User: The target is a carrier domain-containing protein from Lachnospiraceae.

Target sequence: MKIYDFLLEKFIEMGFQEQELLGKEEFYELNLSSLEKVDLILAIQEKYGVTLELAELESMNIDTLEKYISRRE

Starting antibody Fv, heavy chain (HC) and light chain (LC), each numbered sequentially: VH: QVQLVQSGAEVKKPGASVKVSCKASGYTFTRRSMHWVRQAPGQGLEWMGRINPRDGGAKYAPRLQDRVTMTRDTSTSTVYMELSSLRSEDTAVYYCASKYRGRSYWGQGTTVTVSS VL: DVVMTQSPLSLPVTLGQPASISCKSSQSLVNSFGITFLNWFQQRPGQSPRRLIYQASDRSPGVPDRFSGSGSGTDFTLKISRVEAEDVGVYYCLQYLNQQPLFGQGTRLEIK

Reply: None of these binders has been made or tested, so every structure and binding effect is a prediction.

User: What does threonine in place of LC Phe33 do?

Reply: Computed binding goes up. In CDR-L1, the phenylalanine lies against the target's Glu56, Met60 and Tyr68, while threonine reaches only the latter two. A small polar group may suit this spot better than a ring beside a glutamate. This variant becomes the running best.

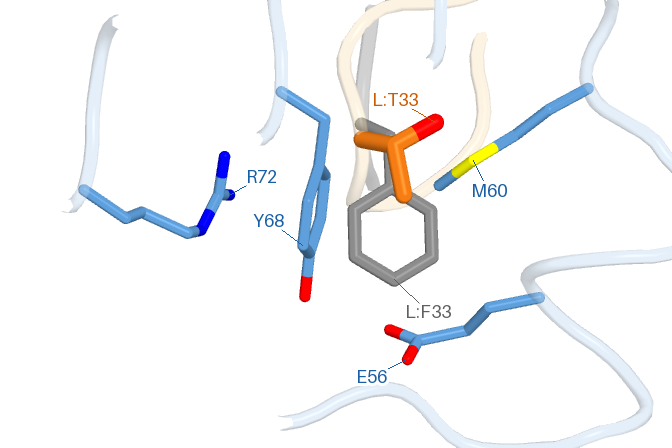
Threonine in place of LC Phe33 near Glu56, Met60 and Tyr68, with the old side chain gray, the new one orange and target residues blue. The close-ups each come from a single predicted structure, whose polar contacts are dashed; the discussion ignores those that don't recur across predictions.

User: How about lysine in place of HC Arg32, with histidine in place of HC Tyr100?

Reply: The pair underperforms in silico and is dropped. Arg32, in CDR-H1, forms a salt bridge with the target's Glu25 and a hydrogen bond to the Glu20 backbone. Lysine loses both despite keeping the charge. In CDR-H3, histidine gives up the tyrosine's contact with Glu20 and only grazes Glu25. Either mutation could be responsible.

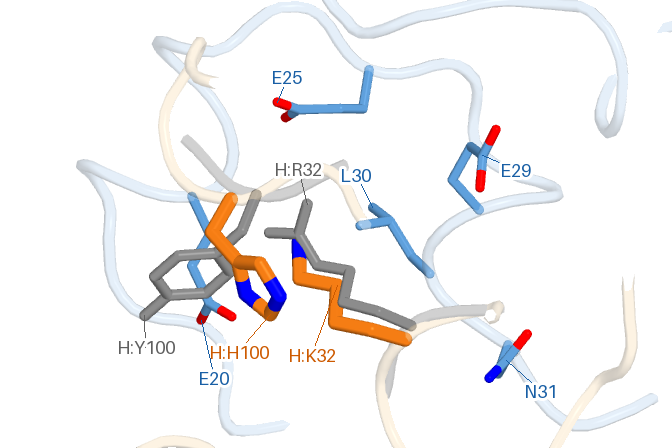
Lysine in place of HC Arg32 and histidine in place of HC Tyr100, with target Glu20, Glu25 and Leu30.

User: And lysine in place of HC Tyr100, alone?

Reply: Predicted binding is weaker, so tyrosine stays. Lysine forms a salt bridge with the target's Glu20, where the ring previously rested. An exposed ion pair may be worth less than the surface a ring covers.

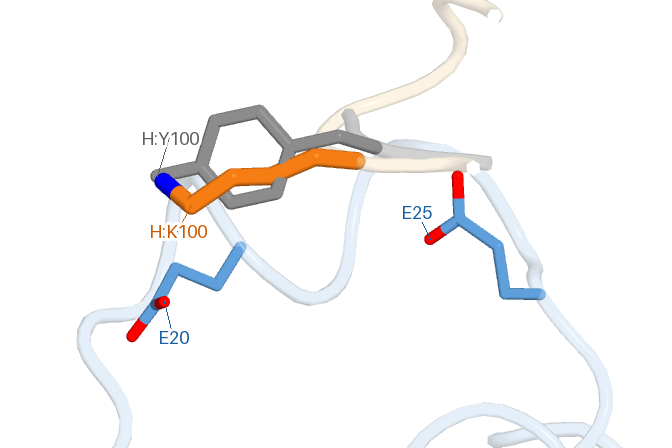
Lysine in place of HC Tyr100, with target Glu20 and Glu25.

User: What about asparagine in place of HC Ser33 and histidine in place of LC Tyr96?

Reply: This variant is expected to be a stronger binder and becomes the running best. Serine hydrogen bonds to the target's Asn31 and pairs backbone to backbone with Glu29. Asparagine, whose amide can both donate and accept, bonds to Glu29, Asn31 and the Tyr28 backbone. In CDR-L3, histidine trades the tyrosine's hydrogen bond to Glu26 for one to Tyr28, and LC Asn31 gains a bond to the target's Ser59. The richer polar network may explain the gain, but neither mutation can be credited alone.

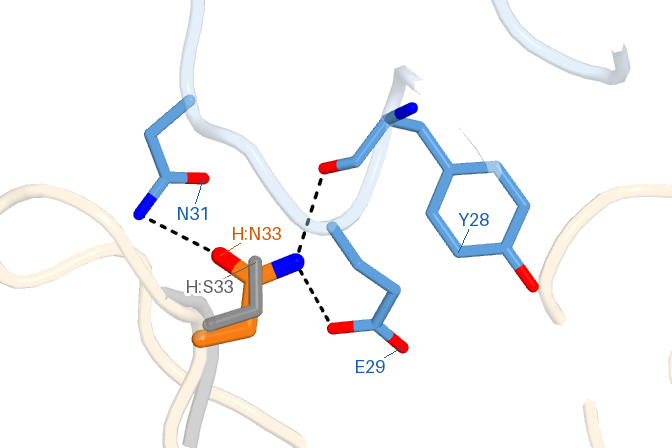
Asparagine in place of HC Ser33, with target Tyr28, Glu29 and Asn31.

User: Tyrosine in place of HC Arg101, plus glutamine in place of LC Tyr54?

Reply: Computed binding goes down, and neither is kept. Tyr101 retains the arginine's contact with the target's Gln19 and its backbone bond to Glu25, and adds Leu22. However, a positive charge disappears, and HC Arg32 loses the salt bridge it makes to Glu20 in the running best. The framework residue LC Tyr54 leans on the target's Lys24, which glutamine hardly reaches. Any of these losses could matter.

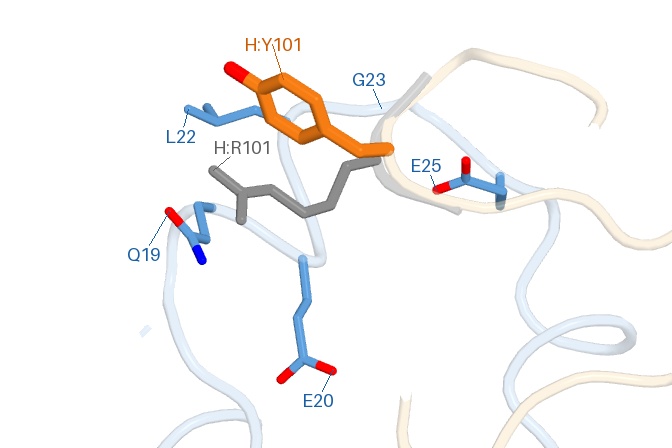
Tyrosine in place of HC Arg101, with target Gln19, Leu22 and Glu25.

User: What happens with isoleucine in place of HC Asn52?

Reply: Predicted binding is much weaker, so asparagine stays. This CDR-H2 residue nestles against the target's Asn31 and hydrogen bonds to it, which isoleucine's hydrocarbon side chain cannot do. HC Arg54 also loses its salt bridge to Glu36, and LC Gln99 a bond to Glu58, suggesting that the disturbance spreads.

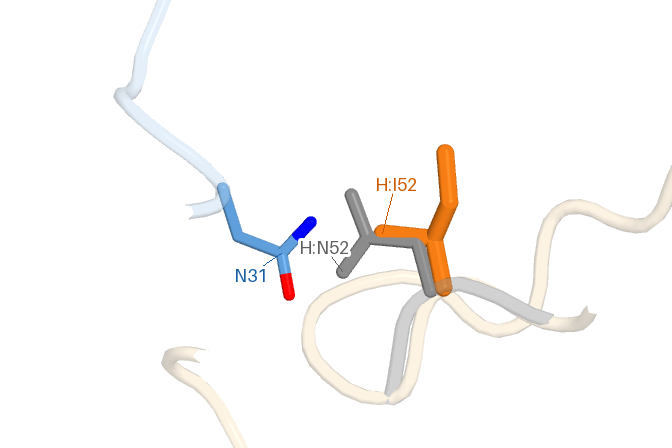
Isoleucine in place of HC Asn52, with target Asn31.

User: Leucine in place of HC Arg32, together with asparagine in place of LC Phe37?

Reply: The combination is predicted to be very harmful and is discarded. Leucine cannot reproduce the arginine's salt bridges to the target's Glu20 and Glu25, and only brushes Leu30 and its neighbors. In CDR-L1, asparagine loses the phenylalanine's contact with Ser59. HC Arg101's backbone bond to Glu25 goes too. The lost charge is a plausible cause, though the mutations are not separated.

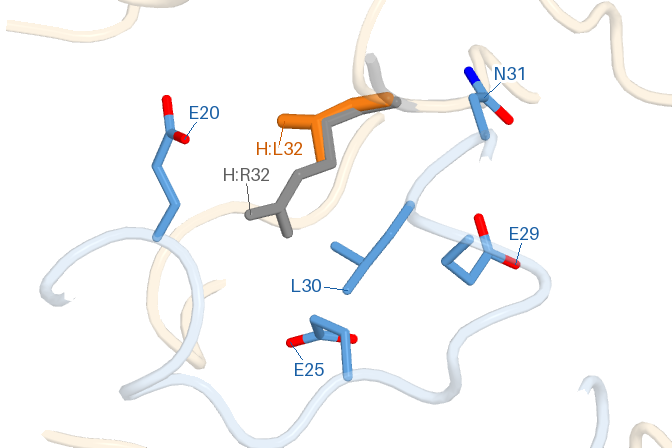
Leucine in place of HC Arg32, with target Glu20, Glu25 and Leu30.

User: How does valine in place of LC Ile35 fare?

Reply: It is predicted to be harmless, with no clear gain, so the running best stands. Isoleucine in this CDR-L1 position touches the target's Met60 and Thr64, and the shorter valine reaches only Thr64. Its contact with Met60 therefore seems to contribute little.

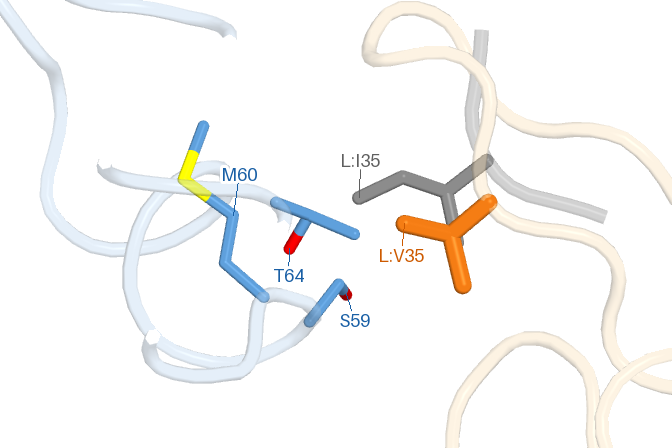
Valine in place of LC Ile35, with target Met60 and Thr64.

User: And glycine in place of HC Arg54, with glutamate in place of HC Arg103?

Reply: This variant underperforms in silico and is set aside. From CDR-H2, Arg54 bonds to the backbone of the target's Asn31 and forms a salt bridge with Glu36, whereas glycine makes no lasting contact. Position 103 only skims Glu25 with either residue. Both mutations make the binder less positive beside an acidic surface, so both may contribute.

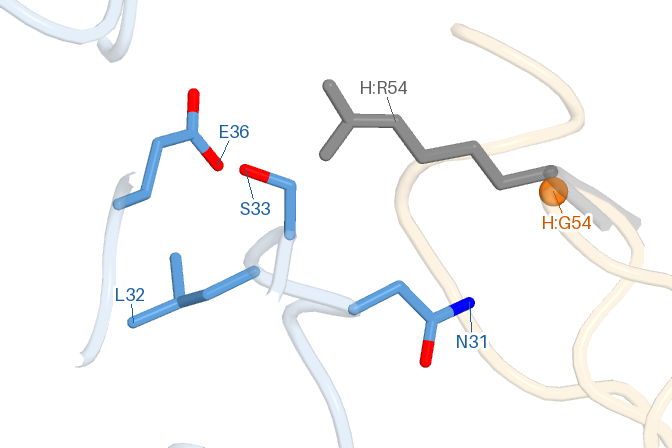
Glycine in place of HC Arg54, with target Asn31 and Glu36.

User: What does histidine in place of HC Arg101 do?

Reply: Computed binding goes down sharply, and arginine is retained. Histidine keeps the contacts with the target's Gln19 and Glu25 and even adds a bond to the Gln19 backbone. Yet Glu20 loses its salt bridge with HC Arg32 and its contact with HC Tyr100. That bridge also vanishes in the Tyr101 variant, so Arg101 may help position its neighbors as well as supply charge.

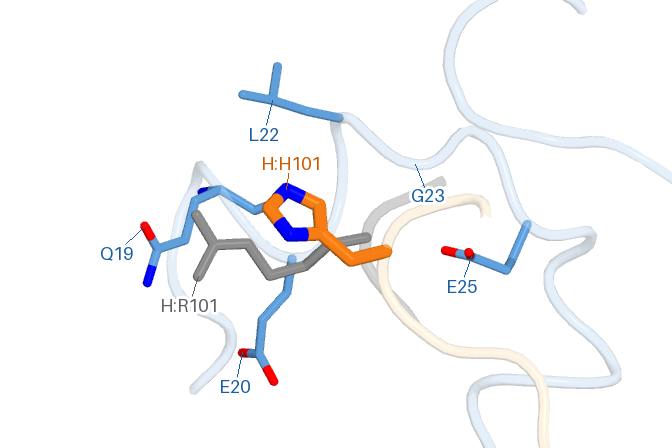
Histidine in place of HC Arg101, with target Gln19, Glu20 and Glu25.

User: Proline in place of HC Arg32?

Reply: The variant is expected to be a far weaker binder and is not kept. The salt bridges to the target's Glu20 and Glu25 disappear, along with the contact with Leu30. Backbone bonds from HC Thr30 and HC Arg31 to the target's Asn31 are lost or rearranged, so proline probably reshapes the loop too. As a lone mutation, it supports the importance of Arg32.

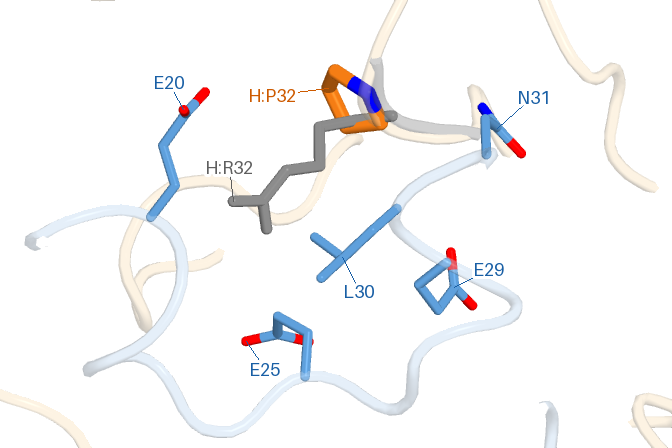
Proline in place of HC Arg32, with target Glu20, Glu25 and Asn31.

User: What about histidine in place of LC Ile35?

Reply: It outperforms the running best in silico and takes over. Where isoleucine only touches the target's Met60 and Thr64, histidine hydrogen bonds to Glu26 and Thr64 and sits against Asn61. LC His96 also gains contact with Glu26, although LC Gln99 loses its bond to Glu58. Given that valine makes little difference, this site seems to reward polar partners more than hydrocarbon bulk.

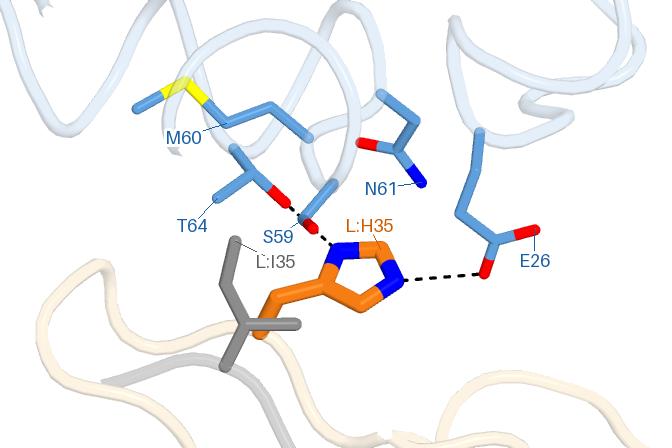
Histidine in place of LC Ile35, with target Glu26, Asn61 and Thr64.

User: And isoleucine in place of HC Arg54?

Reply: Predicted binding is much weaker, so Arg54 stays. Isoleucine still touches the target's Asn31 but loses the bond to its backbone, the contact with the target's Ser33 and the salt bridge to Glu36. Together with the glycine variant, this suggests a need for arginine's reach and charge.

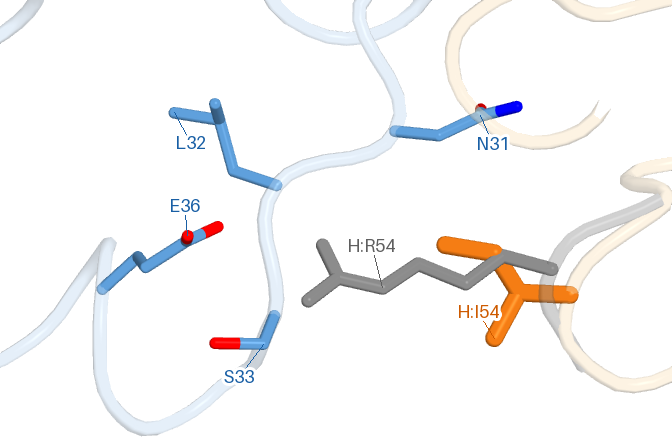
Isoleucine in place of HC Arg54, with target Asn31, Ser33 and Glu36.

User: Isoleucine in place of HC Thr30, with tyrosine in place of HC His35?

Reply: These CDR-H1 mutations are predicted to be harmful together and are dropped. Position 30 keeps its backbone bond to the target's Asn31, and tyrosine keeps the histidine's bond to Glu29 while pressing against it. The losses lie elsewhere, including HC Arg54's bridge to Glu36 and LC His35's bond to Thr64. The larger ring might shift the fit, but the local contacts do not explain the result.

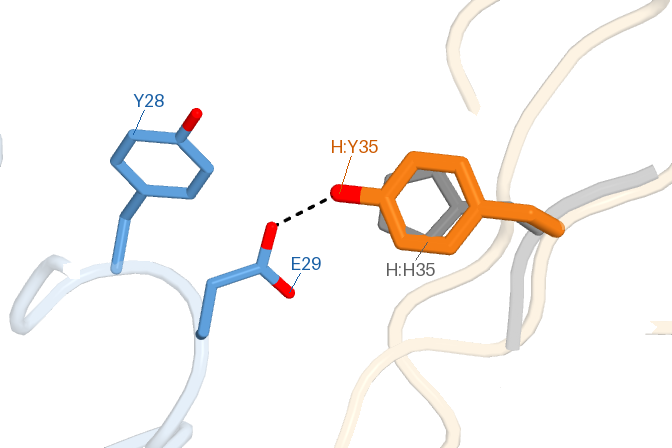
Tyrosine in place of HC His35, with target Tyr28 and Glu29.

User: How about lysine in place of HC Asn52?

Reply: Computed binding goes down, leaving the running best unchanged. Lysine lies against the target's Asn31 without the asparagine's hydrogen bond, and HC Thr30 loses its backbone bond to that residue. As with isoleucine here, HC Arg54's bridge to Glu36 breaks. A compact amide appears more useful than extra charge.

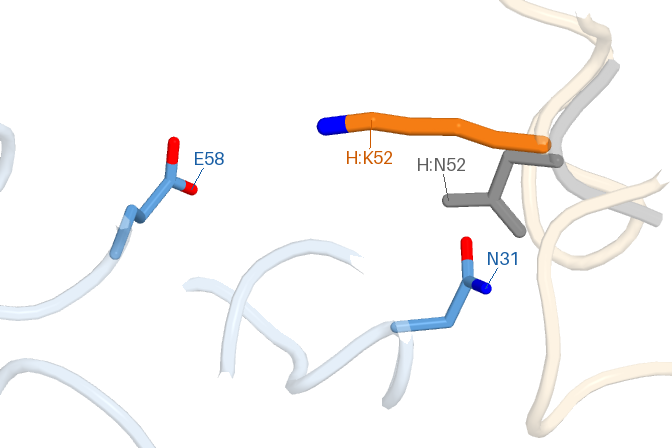
Lysine in place of HC Asn52, with target Asn31 and Glu58.

User: What about isoleucine in place of HC Asn33 and histidine in place of HC Tyr100?

Reply: The pair underperforms badly in silico and is discarded. Isoleucine rests against the target's Tyr28 and Asn31 but loses the asparagine's hydrogen bonds to them and to Glu29. Histidine again gives up the contact with Glu20. The salt bridges from HC Arg32 to Glu25 and HC Arg54 to Glu36 also break. The polar network seems to unravel, though neither mutation can be singled out.

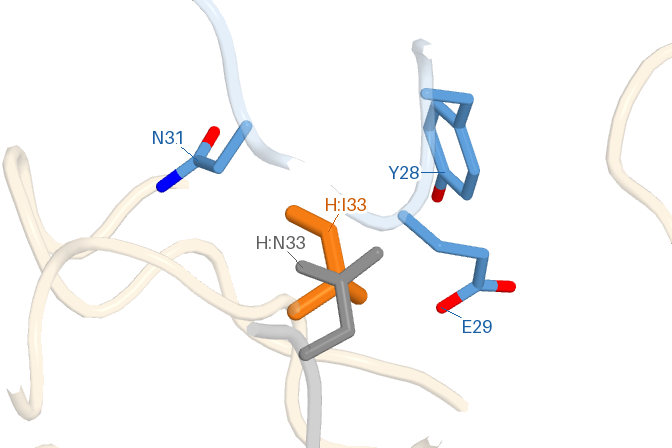
Isoleucine in place of HC Asn33, with target Tyr28, Glu29 and Asn31.

User: Which design is best overall, and what does this target want?

Reply: The best carries asparagine in place of HC Ser33, threonine in place of LC Phe33, histidine in place of LC Ile35 and histidine in place of LC Tyr96. It is expected to be a far stronger binder than the starting design, and its interface is modelled with confidence.

Its sequence is: VH: QVQLVQSGAEVKKPGASVKVSCKASGYTFTRRNMHWVRQAPGQGLEWMGRINPRDGGAKYAPRLQDRVTMTRDTSTSTVYMELSSLRSEDTAVYYCASKYRGRSYWGQGTTVTVSS VL: DVVMTQSPLSLPVTLGQPASISCKSSQSLVNSTGHTFLNWFQQRPGQSPRRLIYQASDRSPGVPDRFSGSGSGTDFTLKISRVEAEDVGVYYCLQHLNQQPLFGQGTRLEIK

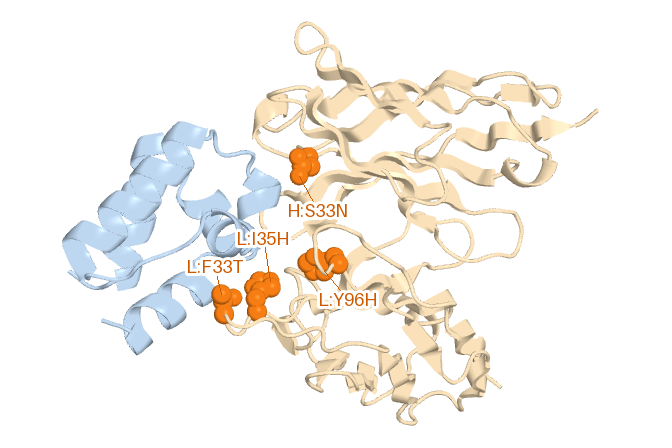
The whole final complex, with the target pale blue, the binder pale orange and side chains that differ from the start as orange spheres.

The predictions favor arginines facing the target's acidic residues: HC Arg32 for Glu20 and Glu25, HC Arg54 for Glu36, and HC Arg101 alongside Gln19 and Glu20. HC Arg31 and HC Lys99 also form salt bridges, to Glu36 and Glu29, but are never varied. Around the target's loop residue Asn31, compact hydrogen-bonding side chains are favored, namely HC Asn52 and HC Asn33. HC Tyr100 supplies an aromatic face against Glu20.

On the light chain, the predictions favor a small threonine at 33 beside Met60 and Tyr68, and a histidine at 35 linking Glu26 and Thr64. LC His96 bonds to Tyr28, though its predicted benefit is seen only together with HC Asn33.

They argue against replacing HC Arg32, Arg54 or Arg101, putting hydrophobic side chains in the polar network around the target's Asn31, and adding lysine at HC 52 or 100 merely because the target is acidic. Even a new hydrogen bond can come with weaker predicted binding when neighboring contacts are lost.